The target is a type II toxin-antitoxin system RelE/ParE family toxin from the Chryseobacterium group.

Target sequence: MLYFKVMKIEITPEFQAKLKRQIIYISQDKPLAAKNLSKLIYSEIRKNGNMAFKHKISKFFRSDQIRELIVKGSSIIYEIVRSENKIVVFGFHKWEEELRE

Starting nanobody, numbered sequentially along the chain: EVQLVESGGGLVQAGDSLRLSCTASGRTRHVLNMAWFRQAPGKEREFVSVINISSGRTDYADSVRGRFSISADSAKNTVYLQMNSLKPEDTAVYYCAVSFDFIQPKKKSPGEYDHWGQGTQVTVSS

This is the structural model for those sequences.
């Protein structure tokens, strides 16, 4: 029998600011693409409350509770906080250049 | 939230050395990069140096390369800026900043950093 634990989702102001900056940048030339990307990212974050443990452990942090959700070439970085049954979405990185290492 | 406390500033003479410290507290496990910026009177805040806490990779502004060295003590959530061969033009308020999410240490824009310290004054007399 498959059991899924639904987790509360917190989104930090730092994440929101960085996503907003990227969306504003895109919208100057491609307003529909910017709107669709914003909707997609938040939709994927909402789904993450059910599937938090299935996404890639971030190799850039020293914790197996920090994961990356990849959406359209962007990393959405979150922490699983098991003691509070929540995820905290705290980082946003758009992969526009080759990653080193 | 992350709190940043700088220390080590002061008044020195040209040619002297000085070491700045910045200690982070709070959500330090989310910190990926720590950096130093500086702001001289009447000028914009400018990049000095950055270190990626995980990889140890560093970068420097051209004006300080070879004279300044950034290092980290990850056990203490602290970074240091060793400033050698100081010049009067290094006079500024030095600020510590952190970023949660950029992967490359080449980010030199203040807008890419998530939290800032209050600053520490460095004054270099001739």
């Amino acid at each position: 029998m498959l059991y899924f634990k639904v987790m509360k989702i917190e989104i930090t102001p730092e994440f929101q600011a960085k996503l907003k900056r990227q969306i504003i940048y895109i919208s100057q030339d491609k307003p529909l693409a910017a709107k669709n990307l914003s909707k997609l990212i938040y939709s994927e974050i909402r789904k993450n409350g059910n599937m938090a443990f299935k996404h890639k452990i971030s190799k850039f942090f020293r914790s197996d509770q920090i994961r990356e959700l990849i959406v359209k070439g962007s990393s959405i970085i979150y922490e699983i906080v098991r003691s509070e049954n929540k995820i905290v979405v705290f980082g946003f990185h758009k992969w526009e250049e080759e990653l080193r290492e | 939230e992350v709190q940043l406390v700088e220390s080590g500033g002061g008044l020195v003479q040209a040619g002297d050395s000085l070491r700045l410290s910045c200690t982070a507290s709070g959500r330090t496990r989310h910190v990926l990069n720590m950096a130093w910026f500086r702001q001289a009177p009447g000028k914009e805040r400018e990049f000095v140096s950055v270190i990626n806490i995980s990889s140890g990779r560093t970068d420097y502004a051209d004006s300080v390369r070879g004279r300044f060295s950034i290092s980290a003590d990850s056990a203490k959530n602290t970074v240091y800026l060793q400033m050698n061969s100081l010049k009067p033009e290094d006079t500024a308020v030095y600020y510590c900043a952190v970023s949660f999410d950029f992967i490359q240490p080449k980010k030199k824009s203040p807008g890419e950093y998530d939290h800032w310290g209050q600053g520490t004054q460095v004054t270099v007399s001739s």

All structures and binding effects described here come from computational prediction rather than from measurement.

## Variant 1: positions 29, 101 and 102

With R29→Y + D101→E + F102→L, the nanobody is far less likely to bind than the starting design, by the model. Binder R29, in CDR1, originally forms a salt bridge with target E79, while D101, in CDR3, pairs with target K18 and hydrogen-bonds to the backbone of target F92. The variant has no reliable placement, so any explanation is inference: tyrosine removes the charge facing E79, and glutamate may be too long for the backbone bond.

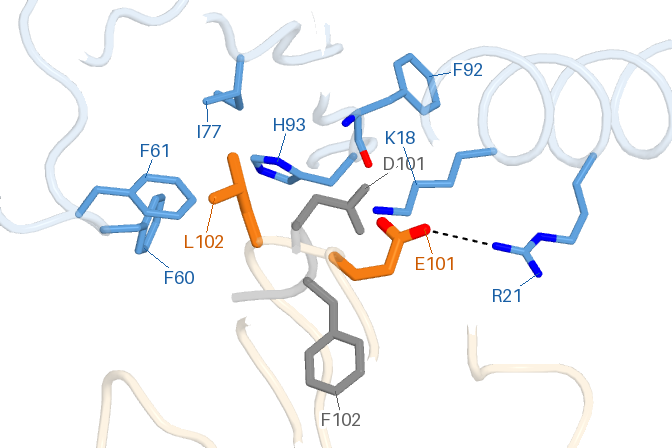
Binder swaps D101→E + F102→L, with old side chains gray, new ones orange, and target residues including K18, F92 and H93 blue. The close-ups each come from a single predicted structure, whose polar contacts are dashed; the text follows the consensus of the predictions, so the two can differ.

## Variant 2: positions 27, 99, 101 and 114

R27→F + S99→G + D101→I + D114→V is computed to be strongly unfavorable. In the starting design, binder R27 pairs with target E14, and binder D101 and D114 both pair with target K18. Hydrophobic replacements cannot make those salt bridges, which may be why no convincing complex emerges.

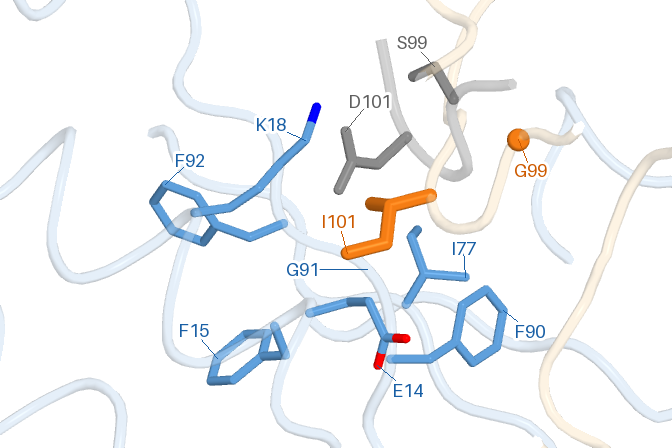
Binder D101→I + S99→G near target K18, F90, G91 and F92.

## Variant 3: positions 29, 32, 103 and 114

The model makes binding much less likely for R29→I + L32→D + I103→Y + D114→N. Binder L32 normally lies against target F60 and F61, an aromatic surface that probably suits a carboxylate poorly. The swaps at 29 and 114 also remove the charges facing target E79 and K18. The new geometry is uncertain, including whether tyrosine fits where binder I103 meets target H93.

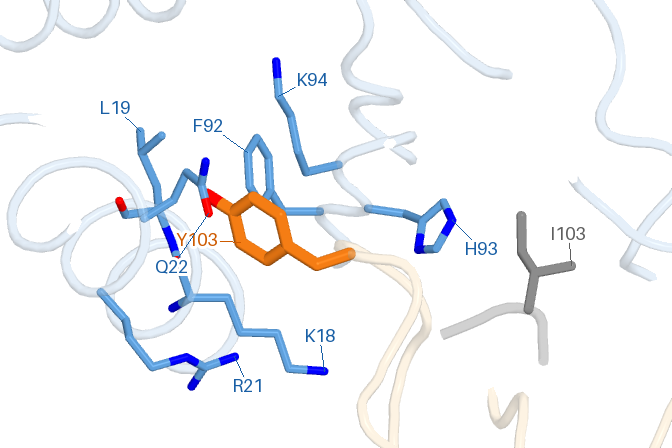
Binder I103→Y, laid onto the earlier design's pose, near target F92, H93 and K94.

## Variant 4: positions 30, 57, 100 and 104

H30→Y + R57→E + F100→Y + Q104→E is computed to be unfavorable. Binder R57, in CDR2, starts out paired with target E101, so reversing its charge could cause repulsion. Binder H30 and F100 both rest on target F90, and both become larger. Without a dependable structure for the variant, I cannot assign the loss to any one swap.

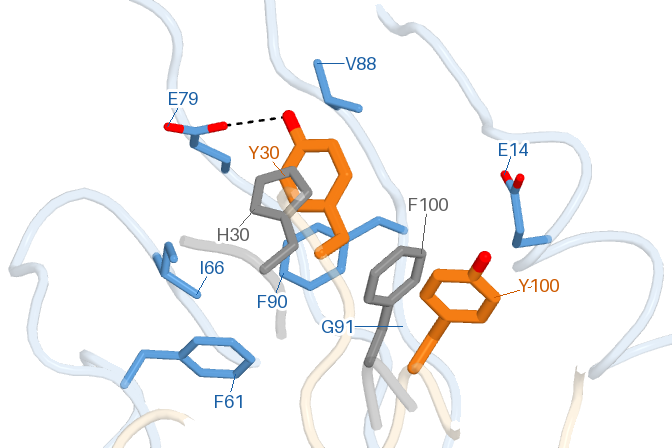
Binder H30→Y + F100→Y beside target E14, E79, V88 and F90.

## Variant 5: positions 32, 55, 100 and 112

L32→F + S55→D + F100→M + E112→D leaves the nanobody about as likely to bind as before, by the model, and is not carried forward. The binder shifts: its F32 touches target F61 and F90, and its F102 settles against target F61, I77 and H93. Meanwhile, binder M100 keeps target E14 but loses F90, D112 lacks the old bridge to target R21, and D101 gives up its bonds to target K18 and F92. New packing appears to offset lost polar contacts.

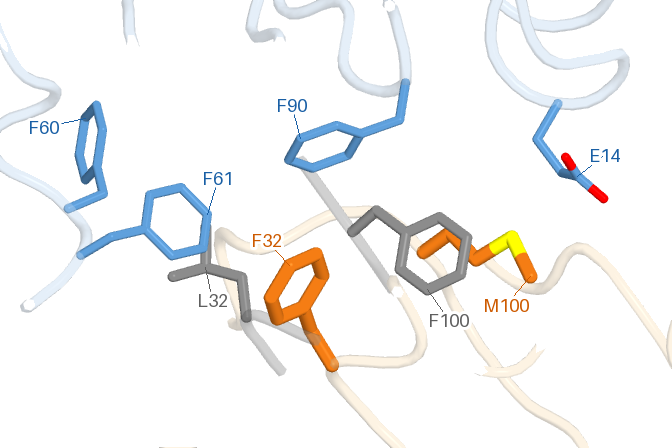
Binder F100→M + L32→F with target E14, F60, F61 and F90.

## Variant 6: positions 32, 102, 103 and 111

For L32→E + F102→Y + I103→V + G111→P, the computed effect is very unfavorable. No clear binding mode is found, but once again an acid replaces the leucine facing target F60 and F61. Proline could also disturb the backbone through which binder G111 hydrogen-bonds to target R21.

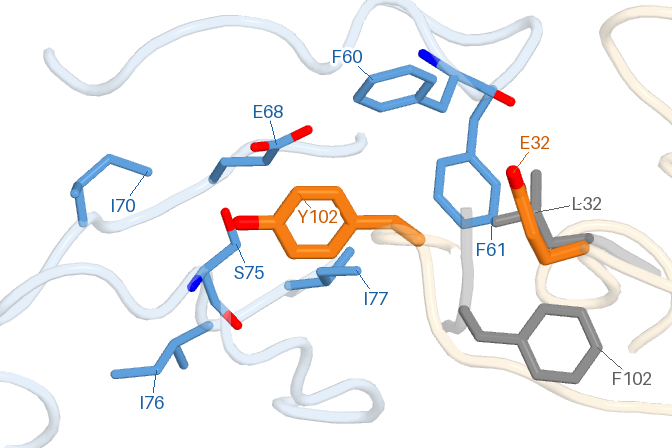
Binder F102→Y + L32→E, superposed on the earlier design's pose, near target F60, F61 and I77.

## Variant 7: positions 29, 99 and 112

R29→K + S99→G + E112→I makes binding less likely, by the model. Lysine keeps the charge facing target E79, though with shorter reach, whereas isoleucine cannot reproduce binder E112's salt bridge with target R21. Glycine may also loosen CDR3. These remain possibilities, since the variant's position on the target is unresolved.

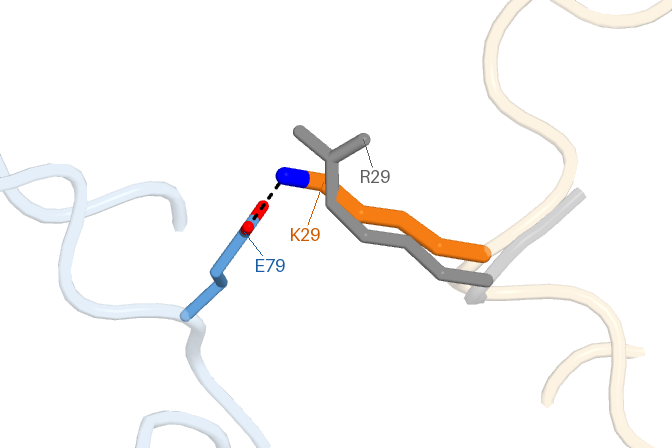
Binder R29→K opposite target E79.

## Variant 8: positions 57, 100 and 115

The combination R57→Y + F100→L + H115→F is computed to be unfavorable. It removes the charge paired with target E101, the ring lying on target E14 and F90, and the histidine that hydrogen-bonds to E14. Any of these could matter, and the modelled complex is too uncertain to show what the replacements do.

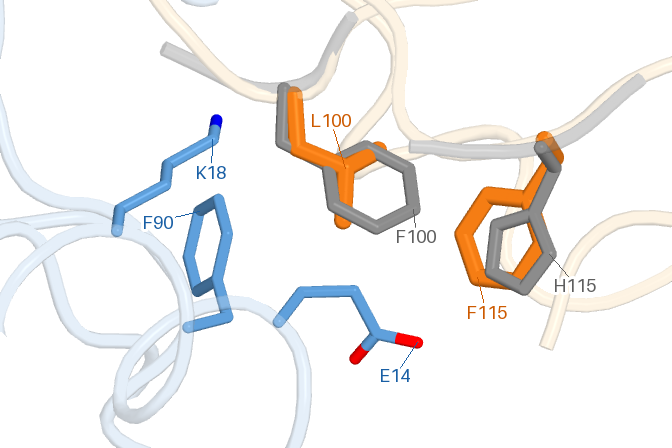
Binder F100→L + H115→F near target E14, K18 and F90.

## Variant 9: positions 30, 32, 101 and 111

With H30→Y + L32→A + D101→S + G111→R, the nanobody is more likely to bind, by the model, and this becomes the best design so far. Binder Y30 keeps histidine's hydrogen bond to target E79 and its packing on F90, and also reaches target V88. Binder S101 gives up the salt bridge to target K18 but hydrogen-bonds to it through its backbone, and retains the bond to the target F92 backbone. A short polar side chain therefore seems sufficient here.

Binder A32 still touches target F61, and R111 adds packing against target R21. Elsewhere, binder S99 gains a hydrogen bond to target K18, and R27 switches from target E14 to E10, close to the like-charged K86. No swap can take sole credit, and Y30 also appears in the unfavorable variant 4.

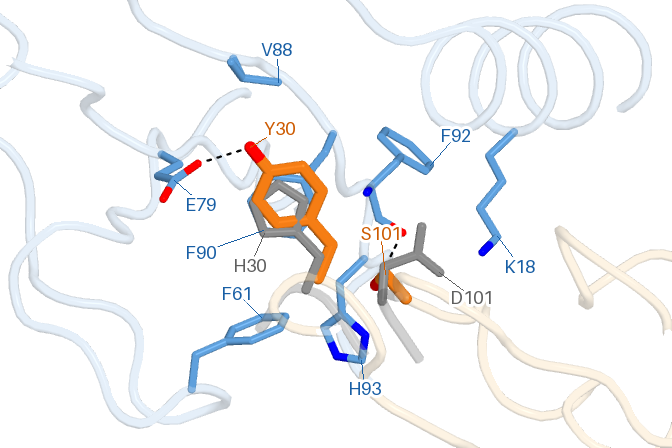
Binder D101→S + H30→Y with target K18, E79, V88, F90 and F92.

## Variant 10: positions 30, 101 and 103

Built on variant 9, Y30→S + S101→Y + I103→L is computed to be highly unfavorable. Serine is probably too short to cover target E79, V88 and F90 as binder Y30 does. Tyrosine at 101 may have the opposite problem, crowding the close approach to target G91 and F92. There is no trustworthy pose against which to check either idea.

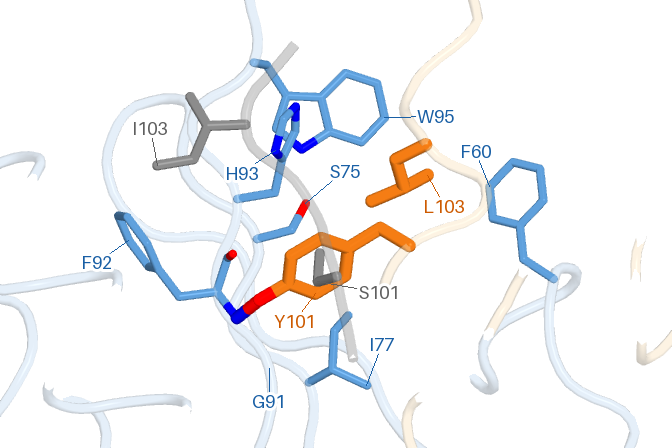
Binder S101→Y + I103→L beside target G91, F92 and H93.

## Variant 11: positions 30, 102 and 115

Y30→I + F102→Q + H115→Y is far less likely to bind than the best design so far, by the model. Isoleucine cannot supply tyrosine's hydrogen bond to target E79, and a larger ring at 115 may disturb the bond to target E14. Binder F102 bonds to target H93 through its backbone, so that contact says little about glutamine. The variant's own contacts cannot be established.

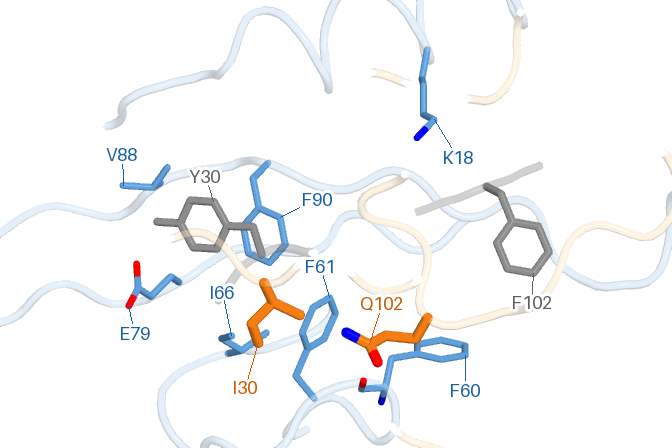
Binder Y30→I + F102→Q, overlaid on the earlier design's pose, near target F60, E79, V88 and F90.

## Variant 12: positions 29, 30, 101 and 112

The computed result for R29→N + Y30→H + S101→K + E112→L is strongly unfavorable. The swaps at 29 and 112 remove salt bridges to target E79 and R21, and lysine at 101 would bring a long, positive side chain near target K18. No well-defined complex results. Histidine at 30 is a weaker suspect, since the starting design accommodates it.

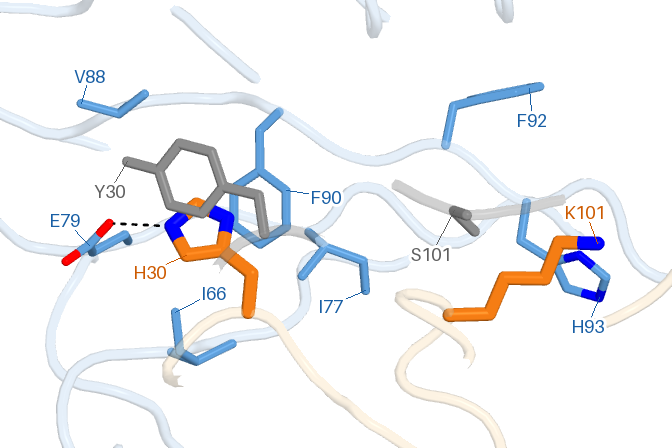
Binder Y30→H + S101→K with target E79, F90, F92 and H93.

## Variant 13: positions 27, 30 and 114

By the model, R27→H + Y30→L + D114→F makes binding much less likely. The replaced side chains make salt bridges to target E10 and K18 and a hydrogen bond to target E79. Leucine and phenylalanine offer only nonpolar surface, which probably cannot satisfy such charged partners, although the new arrangement is too doubtful to inspect.

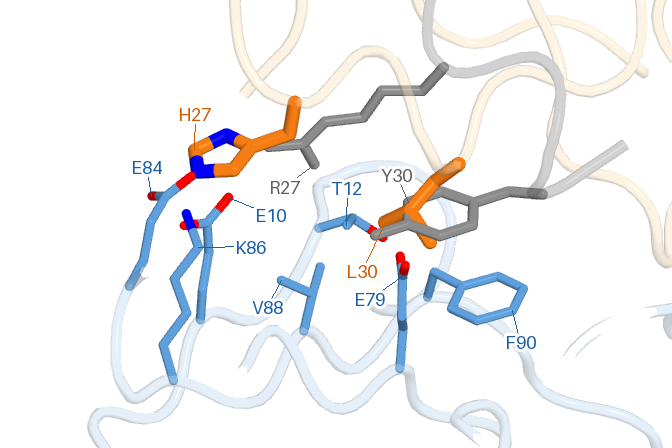
Binder Y30→L + R27→H near target E10, E79, K86 and V88.

## Variant 14: positions 54, 57 and 102

S54→K + R57→K + F102→P is computed to be strongly favorable, and replaces variant 9 as the best design so far. Where binder S54 only grazes the target loop from K59 to R62, K54 lies along it and hydrogen-bonds to the backbone of K59 and F61. Lysine suits such a site, offering a long aliphatic stem for packing and an amine for backbone carbonyls.

Binder P102 trades a backbone bond to target H93 for packing against target F60 and I77, and may stiffen CDR3. Binder S101 loses its packing on target G91 and F92, as does Q104 on target H93. Position 57 has no persistent contact before or after, so K54 and P102 are the likelier contributors, though neither is tested alone.

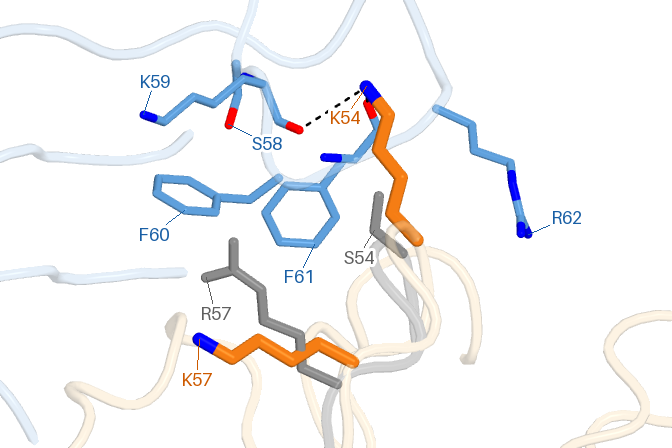
Binder S54→K + R57→K beside target S58, K59, F60, F61 and R62.

## Variant 15: positions 27, 30 and 100

Adding R27→H + Y30→N + F100→W to variant 14 leaves it far less likely to bind, by the model. Histidine probably forfeits the salt bridge to target E10, and asparagine lacks the ring that covers target V88 and F90. Tryptophan may be too bulky for binder F100's place against target E14 and F90. The prediction does not settle on an orientation that could distinguish these effects.

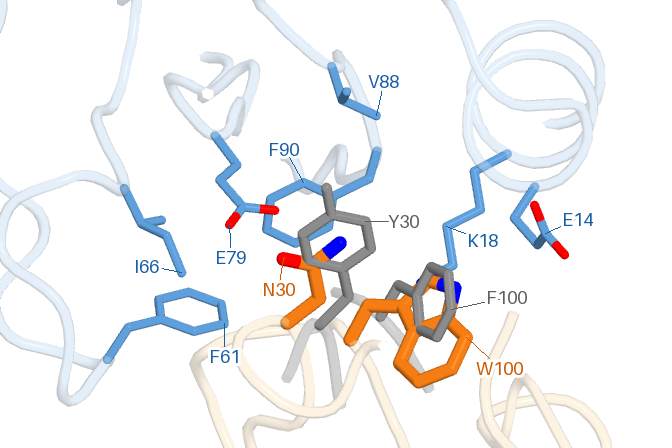
Binder F100→W + Y30→N with target E14, E79, V88 and F90.

## Variant 16: positions 29, 114 and 115

R29→L + D114→R + H115→R is computed to be very unfavorable. Binder L29 touches target S63 and I66 but loses the salt bridge to E79. Binder R114 loses the bridge to target K18 and sits near the like charge of target R21. New salt bridges, from binder R115 to target E14 and binder E112 to target K18, apparently fail to compensate, suggesting that the placement of charges matters.

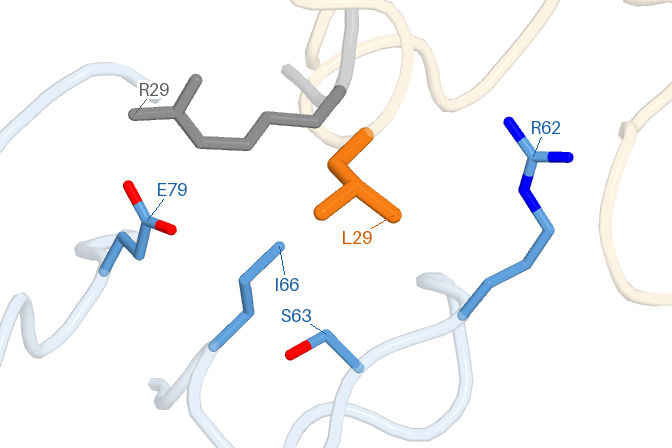
Binder R29→L near target R62, S63, I66 and E79.

## The resulting design

The overall best is variant 14, which carries H30→Y + L32→A + S54→K + R57→K + D101→S + F102→P + G111→R. By the model, it is far more likely to bind than the starting nanobody, and its interface is predicted with confidence.

Final sequence: EVQLVESGGGLVQAGDSLRLSCTASGRTRYVANMAWFRQAPGKEREFVSVINIKSGKTDYADSVRGRFSISADSAKNTVYLQMNSLKPEDTAVYYCAVSFSPIQPKKKSPREYDHWGQGTQVTVSS

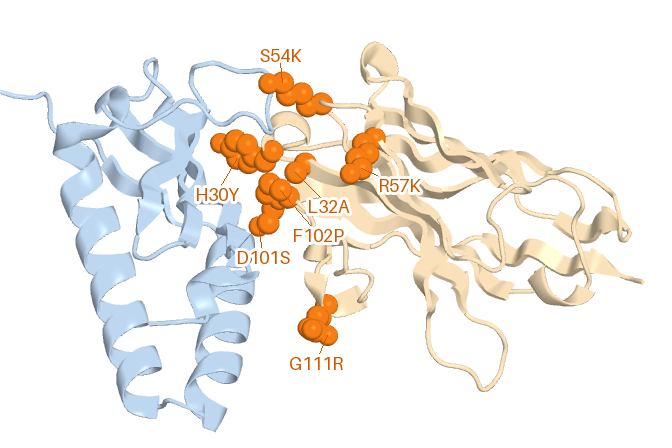
The whole final complex, with the target pale blue, the binder pale orange, and side chains that differ from the start as orange spheres.

## What this target wants from a binder

The predictions favor aromatic packing on the target's strands, flanked by complementary charges. Binder Y30 and F100 cover target F90, with the tyrosine also reaching target V88 and E79. Around them, binder R27 and R29 pair with target E10 and E79, binder D114 pairs with target K18, and binder H115 hydrogen-bonds to target E14.

They also favor small polar side chains at binder 99 and 101, bonding to target K18 and the F92 backbone. The target loop around F60 and F61 is met by a long lysine at binder 54 and compact nonpolar residues at 32 and 102.

The predictions argue against acids at binder 32, bulky residues at 101, nonaromatic residues at 30, and loss of the charges at 29 and 114. Because every variant combines several swaps, each of these preferences is an inference from groups of changes.